Researcher: The target is translation initiation factor 1A from Thermoprotei, possibly just one domain of it, and the binder is an 87-residue minibinder.

Target sequence: MVKKKQEEAPKEIPLPSEGQVICVVTGAMGAEWIKVLCTDSVERVARIPGKFRKRVWIAPGDIVLCVPWDFRADRADVIYRYEKHEKKYLIDKGIVPKELLELAGT

Starting binder: SEEEEARLQRQVDAVADQIDAEQGPVMSEIIRREFAARAAGDEALLAELDAQAEATRAQFRPLWQRLSVLVDQLFAVEEENRRRRAQ

Predicted structure:
Amino acid sequence: MVKKKQEEAPKEIPLPSEGQVICVVTGAMGAEWIKVLCTDSVERVARIPGKFRKRVWIAPGDIVLCVPWDFRADRADVIYRYEKHEKKYLIDKGIVPKELLELAGT
Amino acid sequence: SEEEEARLQRQVDAVADQIDAEQGPVMSEIIRREFAARAAGDEALLAELDAQAEATRAQFRPLWQRLSVLVDQLFAVEEENRRRRAQ
């Protein structure tokens, strides 16, 4: 949305609930798939569902919230892409260690 | 081959589009309700919603399994093509 002048309720930064994990994007594998390195130290290939692909651009260095597939832990779906101020918050709070970003090559 | 890669990509897209169109809305609603129920401490509703989510995942699992197979095949072909170009 481009109209940022109105007062909106503060938007909560989504934090991982059970079964979710925060990941750093390390690369792309096509328009729908990204390589990620997650805070549980697992490397995954994540799907970008069509709903998000049409609305958001995801690039290496971005931080995303993922849901690992229930029968295959090295695959996941992206459910949220963190904005710059949200990424900073996650790093400042230690939720995403700076070391993870360095290992992701960003 | 490049032709094989393009064919697999189209198959992956078709299955992924079906999942997004059919399962996506159902799961989004369940997740939304789970968030609200958790905030309210409604454990009985959380258990019901968890069962609904599990039933939905079971319903769509064959599509996810097909997607997984196609994606593995696509990634293998992409890697072969990449190696061939790099010598």

What does the site look like?

Modeller: The target's strands present hydrophobic M29, W33 and V45 alongside charged R47, R75 and D77, while a loop supplies W69, D70, F71 and R72. The binder meets this surface with two helices. All structures and binding effects discussed here are computed, not measured. Each trial makes replacements in the working design, meaning the best binder so far, and is judged against it.

Researcher: I'm worried that R57→Y with D72→Q might wreck binding. Should I be?

Modeller: Yes, binding is predicted to worsen greatly. On helix 2, binder R57 only grazes target D70, but binder D72 forms salt bridges with target R72 and R75. The variant cannot be placed reliably. Losing those bridges is a plausible cause, though this trial doesn't separate the replacements.

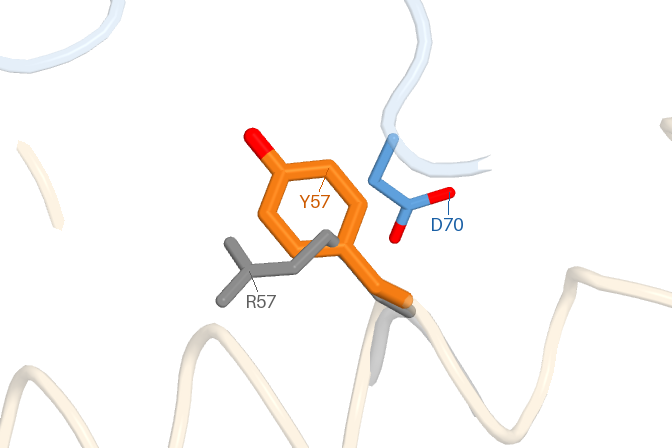
R57→Y near target D70, overlaid on the earlier pose, with the old side chain gray, the new one orange and target residues blue. These views use one predicted model apiece and draw its polar contacts as dashes; a bond that most other predictions lack is treated as absent in the text.

Researcher: How does D20→F affect the thermodynamic favourability of binding?

Modeller: It is predicted to go down. Binder D20, on helix 1, forms a salt bridge with target R47, rests against P49 and hydrogen-bonds to the G50 backbone. Phenylalanine can supply neither polar interaction, which may explain why no dependable pose emerges.

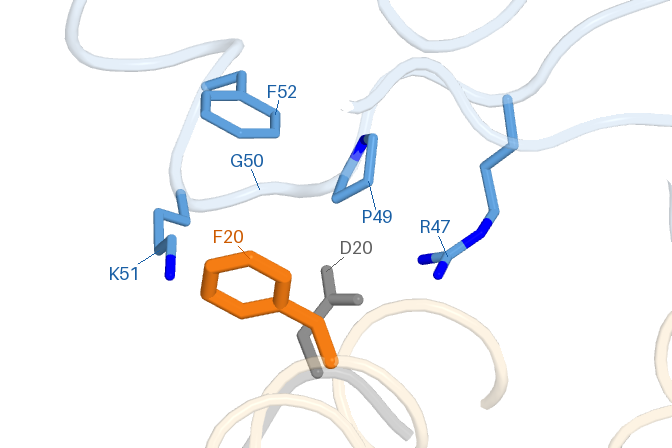
D20→F overlaid on the earlier pose, near target R47, P49 and G50.

Researcher: What does D20→Y do to the bound state?

Modeller: The modelled bound state is destabilised, and its geometry is uncertain. Tyrosine has a hydroxyl, but a bulky, neutral ring seems a poor substitute for a short acid beside target R47.

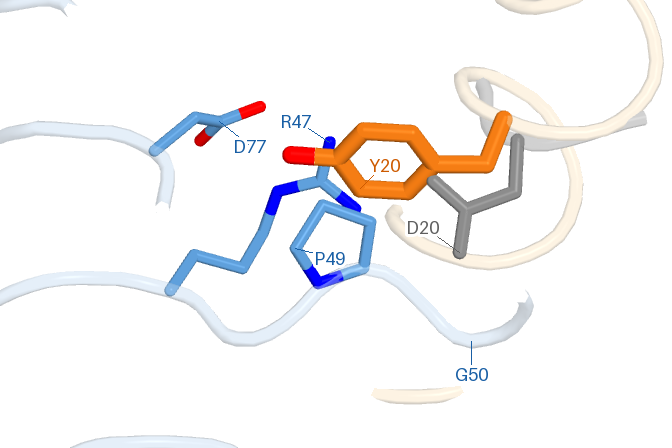
D20→Y overlaid on the earlier pose, near target R47, P49, G50 and D77.

Researcher: Is L67→E an upgrade over the working design?

Modeller: No, it's a predicted downgrade, with no trustworthy placement. Binder L67, on helix 2, lies against target W33 and W69. Burying a charge against those rings probably costs favourable interactions with water.

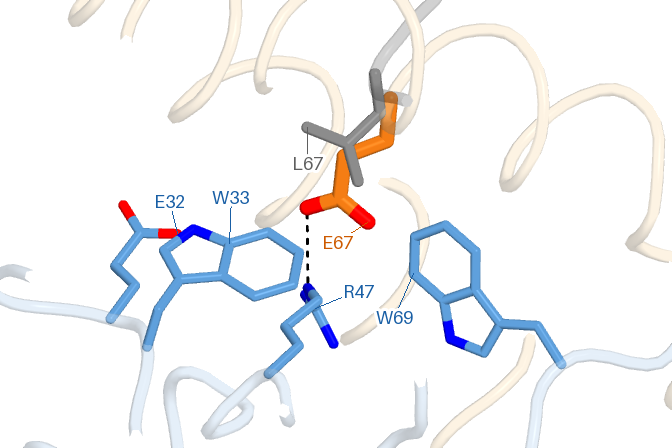
L67→E beside target E32, W33, R47 and W69.

Researcher: Should I worry about V71→T?

Modeller: No, it is expected to enhance binding greatly, and it enters the working design. The binder's valine on helix 2 touches target W33. Threonine, similar in shape, keeps that contact and adds a hydrogen bond to target R75. That bond likely accounts for the gain, even though binder W64 loses its contact with target R47.

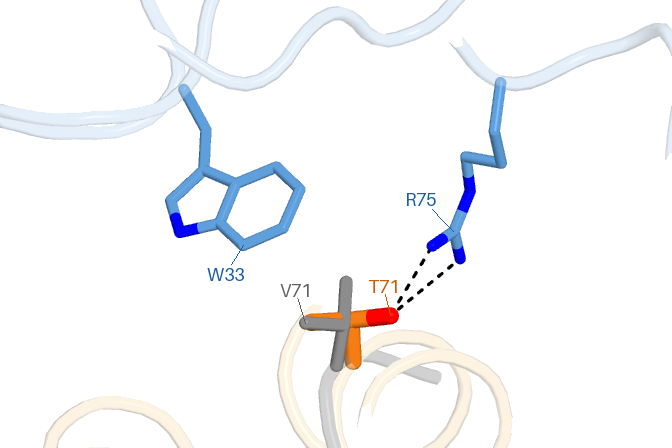
V71→T beside target W33 and R75.

Researcher: Does A16→N change how favourable binding is?

Modeller: Predicted favourability is about the same, so alanine stays. On helix 1, binder A16 just brushes target R47, whereas asparagine hydrogen-bonds to target E32. The new bond may only repay the cost of taking the amide out of water.

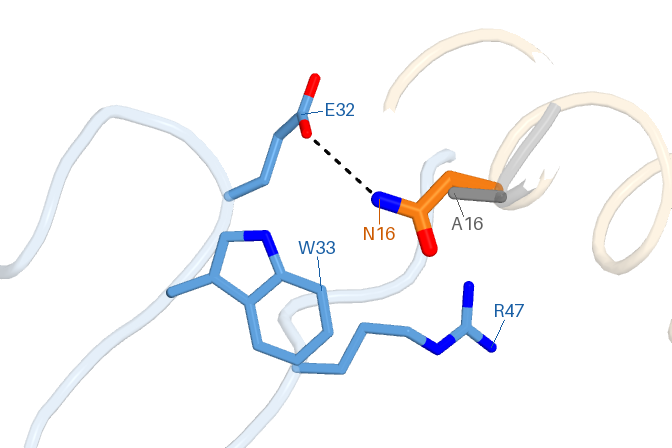
A16→N near target E32, W33 and R47.

Researcher: How would you characterise the bound state after R38→Q?

Modeller: It is computed to be less stable. Neither side chain at this helix 1 position keeps a steady hold on the target here, so the contacts don't explain the loss.

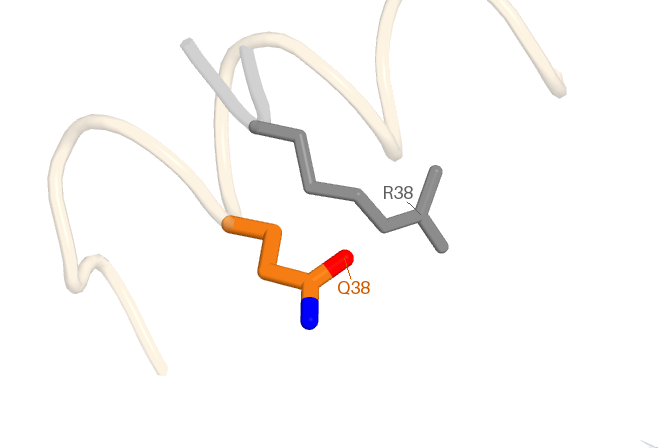
R38→Q, with no target residue close enough to draw.

Researcher: Does D50→Q improve on the working design?

Modeller: No, it's predicted to be a sideways move and isn't kept. Neither aspartate nor glutamine at this helix 2 position engages the target consistently.

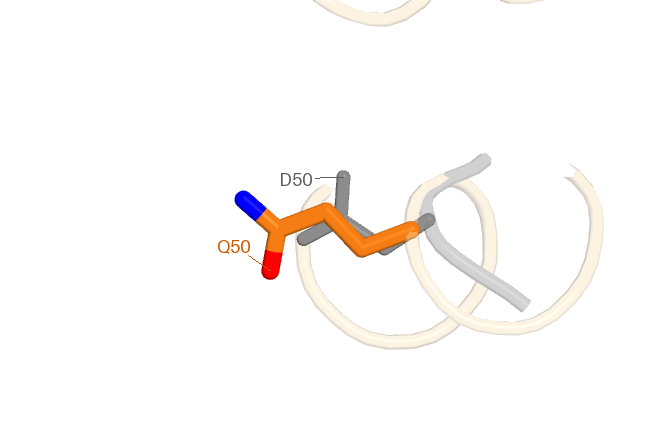
D50→Q, with no target residue within drawing range.

Researcher: Could S68→D with T71→G damage binding?

Modeller: Yes, predicted binding is far worse. On helix 2, binder S68 touches target F71 and hydrogen-bonds to target R72, while binder T71 does likewise with target W33 and R75. The variant has no reliable pose. Glycine removes a side chain and can loosen a helix, and aspartate may fit poorly beside an aromatic ring, but neither can be blamed individually.

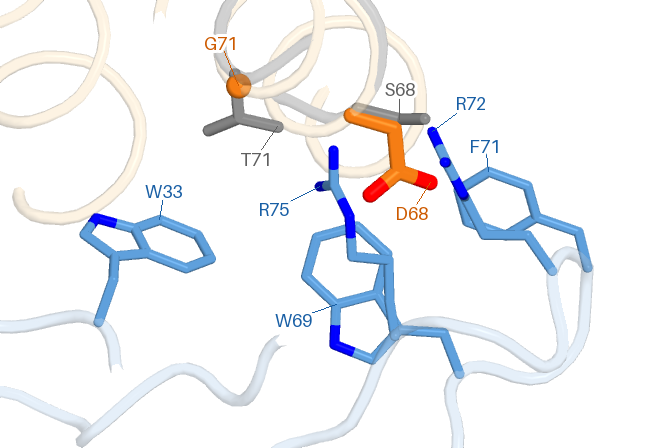
S68→D and T71→G overlaid on the earlier pose, near target W33, W69, F71, R72 and R75.

Researcher: What happens to the favourability of binding with D20→R?

Modeller: It falls sharply in the prediction, leaving no convincing pose. The binder's aspartate pairs with target R47 and bonds to the G50 backbone, whereas arginine would presumably repel R47. Together with the aromatic replacements, this suggests the position needs a small, negative side chain.

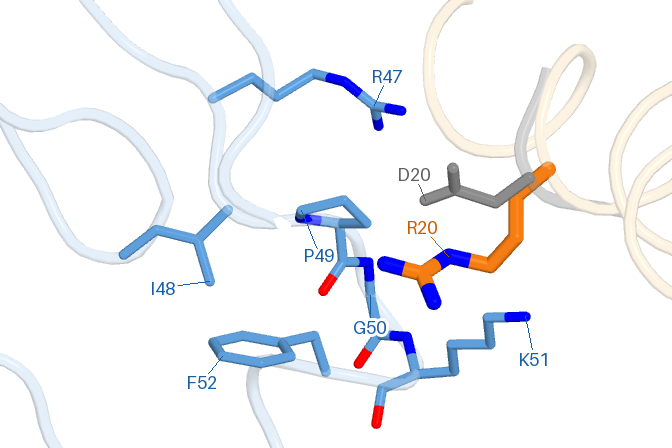
D20→R overlaid on the earlier pose, near target R47, P49, G50 and K51.

Researcher: How does the bound state respond to D72→N?

Modeller: It is predicted to be strongly destabilised. The binder's salt bridges to target R72 and R75 become hydrogen bonds, and the pose shifts. Since asparagine is nearly the same size as aspartate, the charge itself appears to matter.

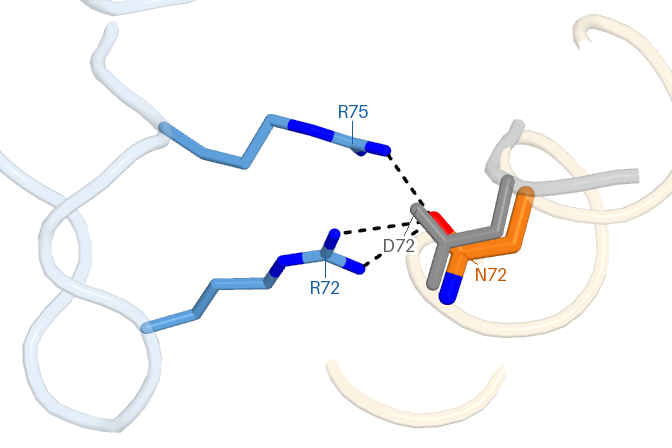
D72→N beside target R72 and R75.

Researcher: Is A16→N together with D50→Q an upgrade?

Modeller: Yes, it's a predicted upgrade, and both join the working design. Where alanine skimmed target R47, binder N16 lightly touches target E32, W33 and R47. Binder position 50, previously without a steady partner, now grazes target S17 and E18.

Firmer contacts appear along helix 1: binder I31 meets target I79, binder E34 hydrogen-bonds to target Q20, and binder F35 rests on target P14. This broader interface may explain the gain. Neither replacement helps alone, and their own faint contacts don't reveal why the pair does.

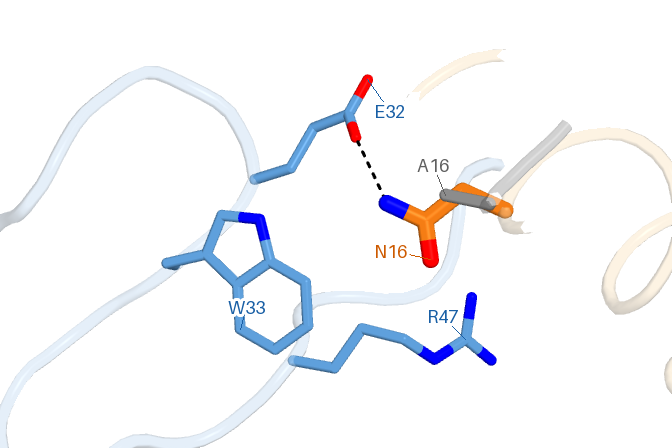
A16→N beside target E32, W33 and R47.

Researcher: Should I be concerned about F75→M?

Modeller: Yes, binding is expected to weaken greatly. Binder F75, on helix 2, sits against target M29, W33 and V45, while methionine reaches only M29. A flexible chain apparently covers this hydrophobic patch less well than a broad ring. A new salt bridge from binder D20 to target R53 doesn't make up the loss.

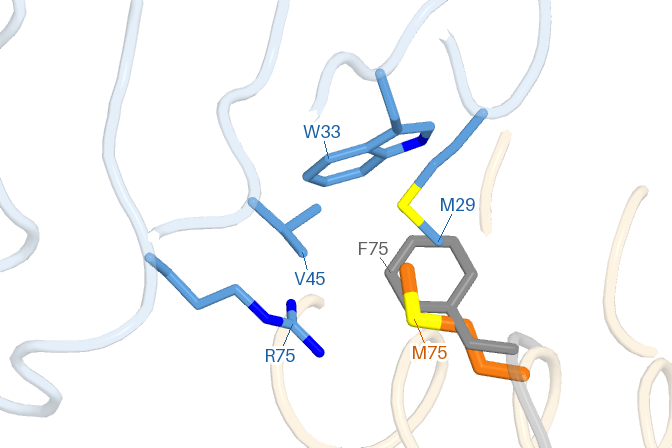
F75→M near target M29, W33, V45 and R75.

Researcher: How is the favourability of binding affected by R61→L?

Modeller: Computed favourability goes down. This helix 2 position trades a salt bridge with target D70 for contact with target F71. Binder V12 gains contact with target W33, but binder I31, E34 and F35 lose their recently gained partners. The salt bridge may help hold the binder in that broader arrangement.

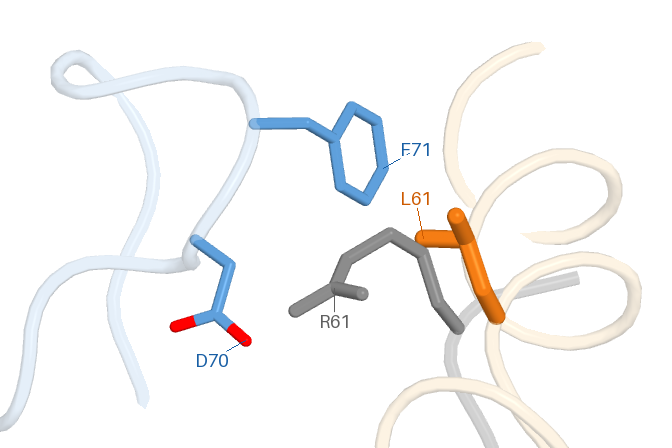
R61→L beside target D70 and F71.

Researcher: What is the impact of S68→K on the bound state?

Modeller: The modelled complex is severely destabilised, with no credible pose. Binder S68 nestles against target W69 and F71 and hydrogen-bonds to R72. Lysine is probably too long for that space, and it would bring positive charge near the target's arginines.

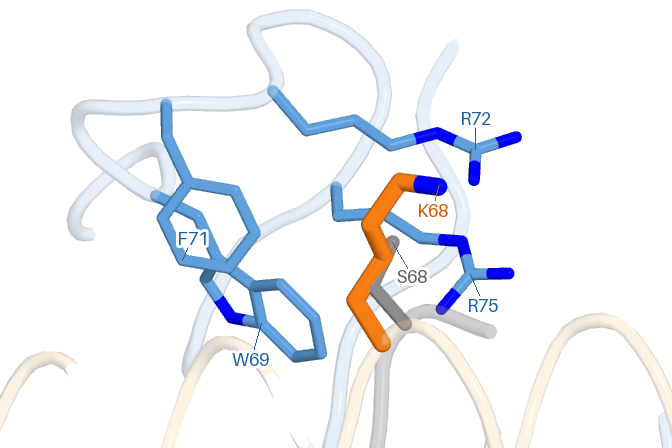
S68→K near target W69, F71, R72 and R75.

Researcher: Is W64→F a step up from the working design?

Modeller: Yes, predicted binding improves, and the replacement is kept. On helix 2, the binder's tryptophan contacts target R47, W69, F71 and D77, while phenylalanine keeps only W69 and F71. Meanwhile, binder F35 gains contact with target Y80, and binder R61 with target F71. The smaller ring may let the rest of the interface settle more snugly.

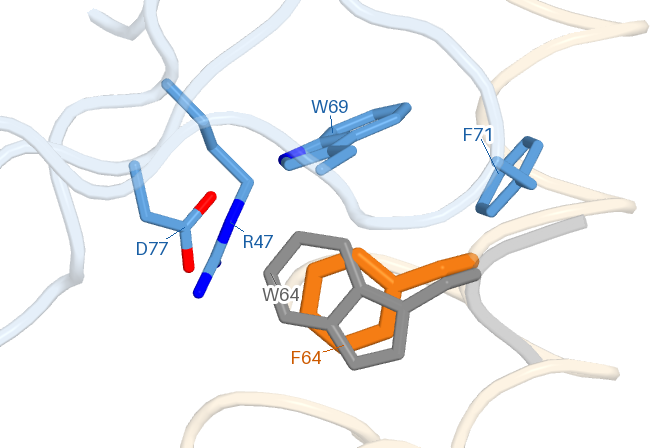
W64→F near target R47, W69, F71 and D77.

Researcher: Might N16→L with F64→W hurt binding?

Modeller: Yes, it is predicted to become far weaker. In the working design, binder N16 hydrogen-bonds to target E32 and R47, whereas leucine merely leans on R47. Tryptophan keeps target W69 and F71 and regains D77. Binder F75 picks up target R75, but binder I31, E34 and F35 lose target I79, Q20 and P14, respectively. The drop looks larger than simply undoing W64→F would give, suggesting that losing the amide also costs something.

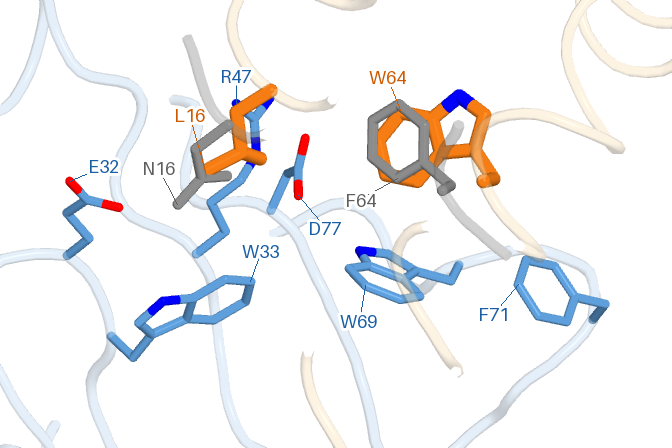
N16→L and F64→W near target E32, W33, R47, W69, F71 and D77.

Researcher: Which design comes out best overall?

Modeller: The one carrying A16→N, D50→Q, W64→F and V71→T. Its interface is confidently modelled, and it is predicted to bind far better than the start.

Final binder: SEEEEARLQRQVDAVNDQIDAEQGPVMSEIIRREFAARAAGDEALLAELQAQAEATRAQFRPLFQRLSVLTDQLFAVEEENRRRRAQ

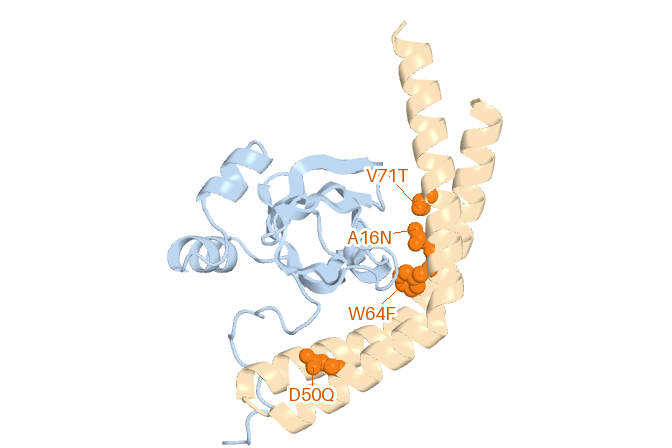
The final complex, with the target pale blue, the binder pale orange and side chains that differ from the start as orange spheres.

Researcher: So what does this target want from a binder?

Modeller: The predictions favour complementary charges: binder D20 facing target R47 and R53, binder D72 facing target R72 and R75, and binder R61 facing target D70. They favour hydrophobic side chains at binder F64, L67 and F75, covering the target's aromatic rings along with M29 and V45. Beside those patches, they prefer compact hydrogen-bonding residues, namely binder S68 and T71, plus N16 when accompanied by Q50.

The favoured interface also extends along helix 1 through binder I31, E34 and F35. In the final model, binder R38 hydrogen-bonds to the backbone of target L15 and P16, a possible reason to retain that arginine.

The predictions argue against neutralising the acids at binder positions 20 and 72, putting a positive charge at 20 or 68, introducing an acid at 67, or giving up the ring at 75.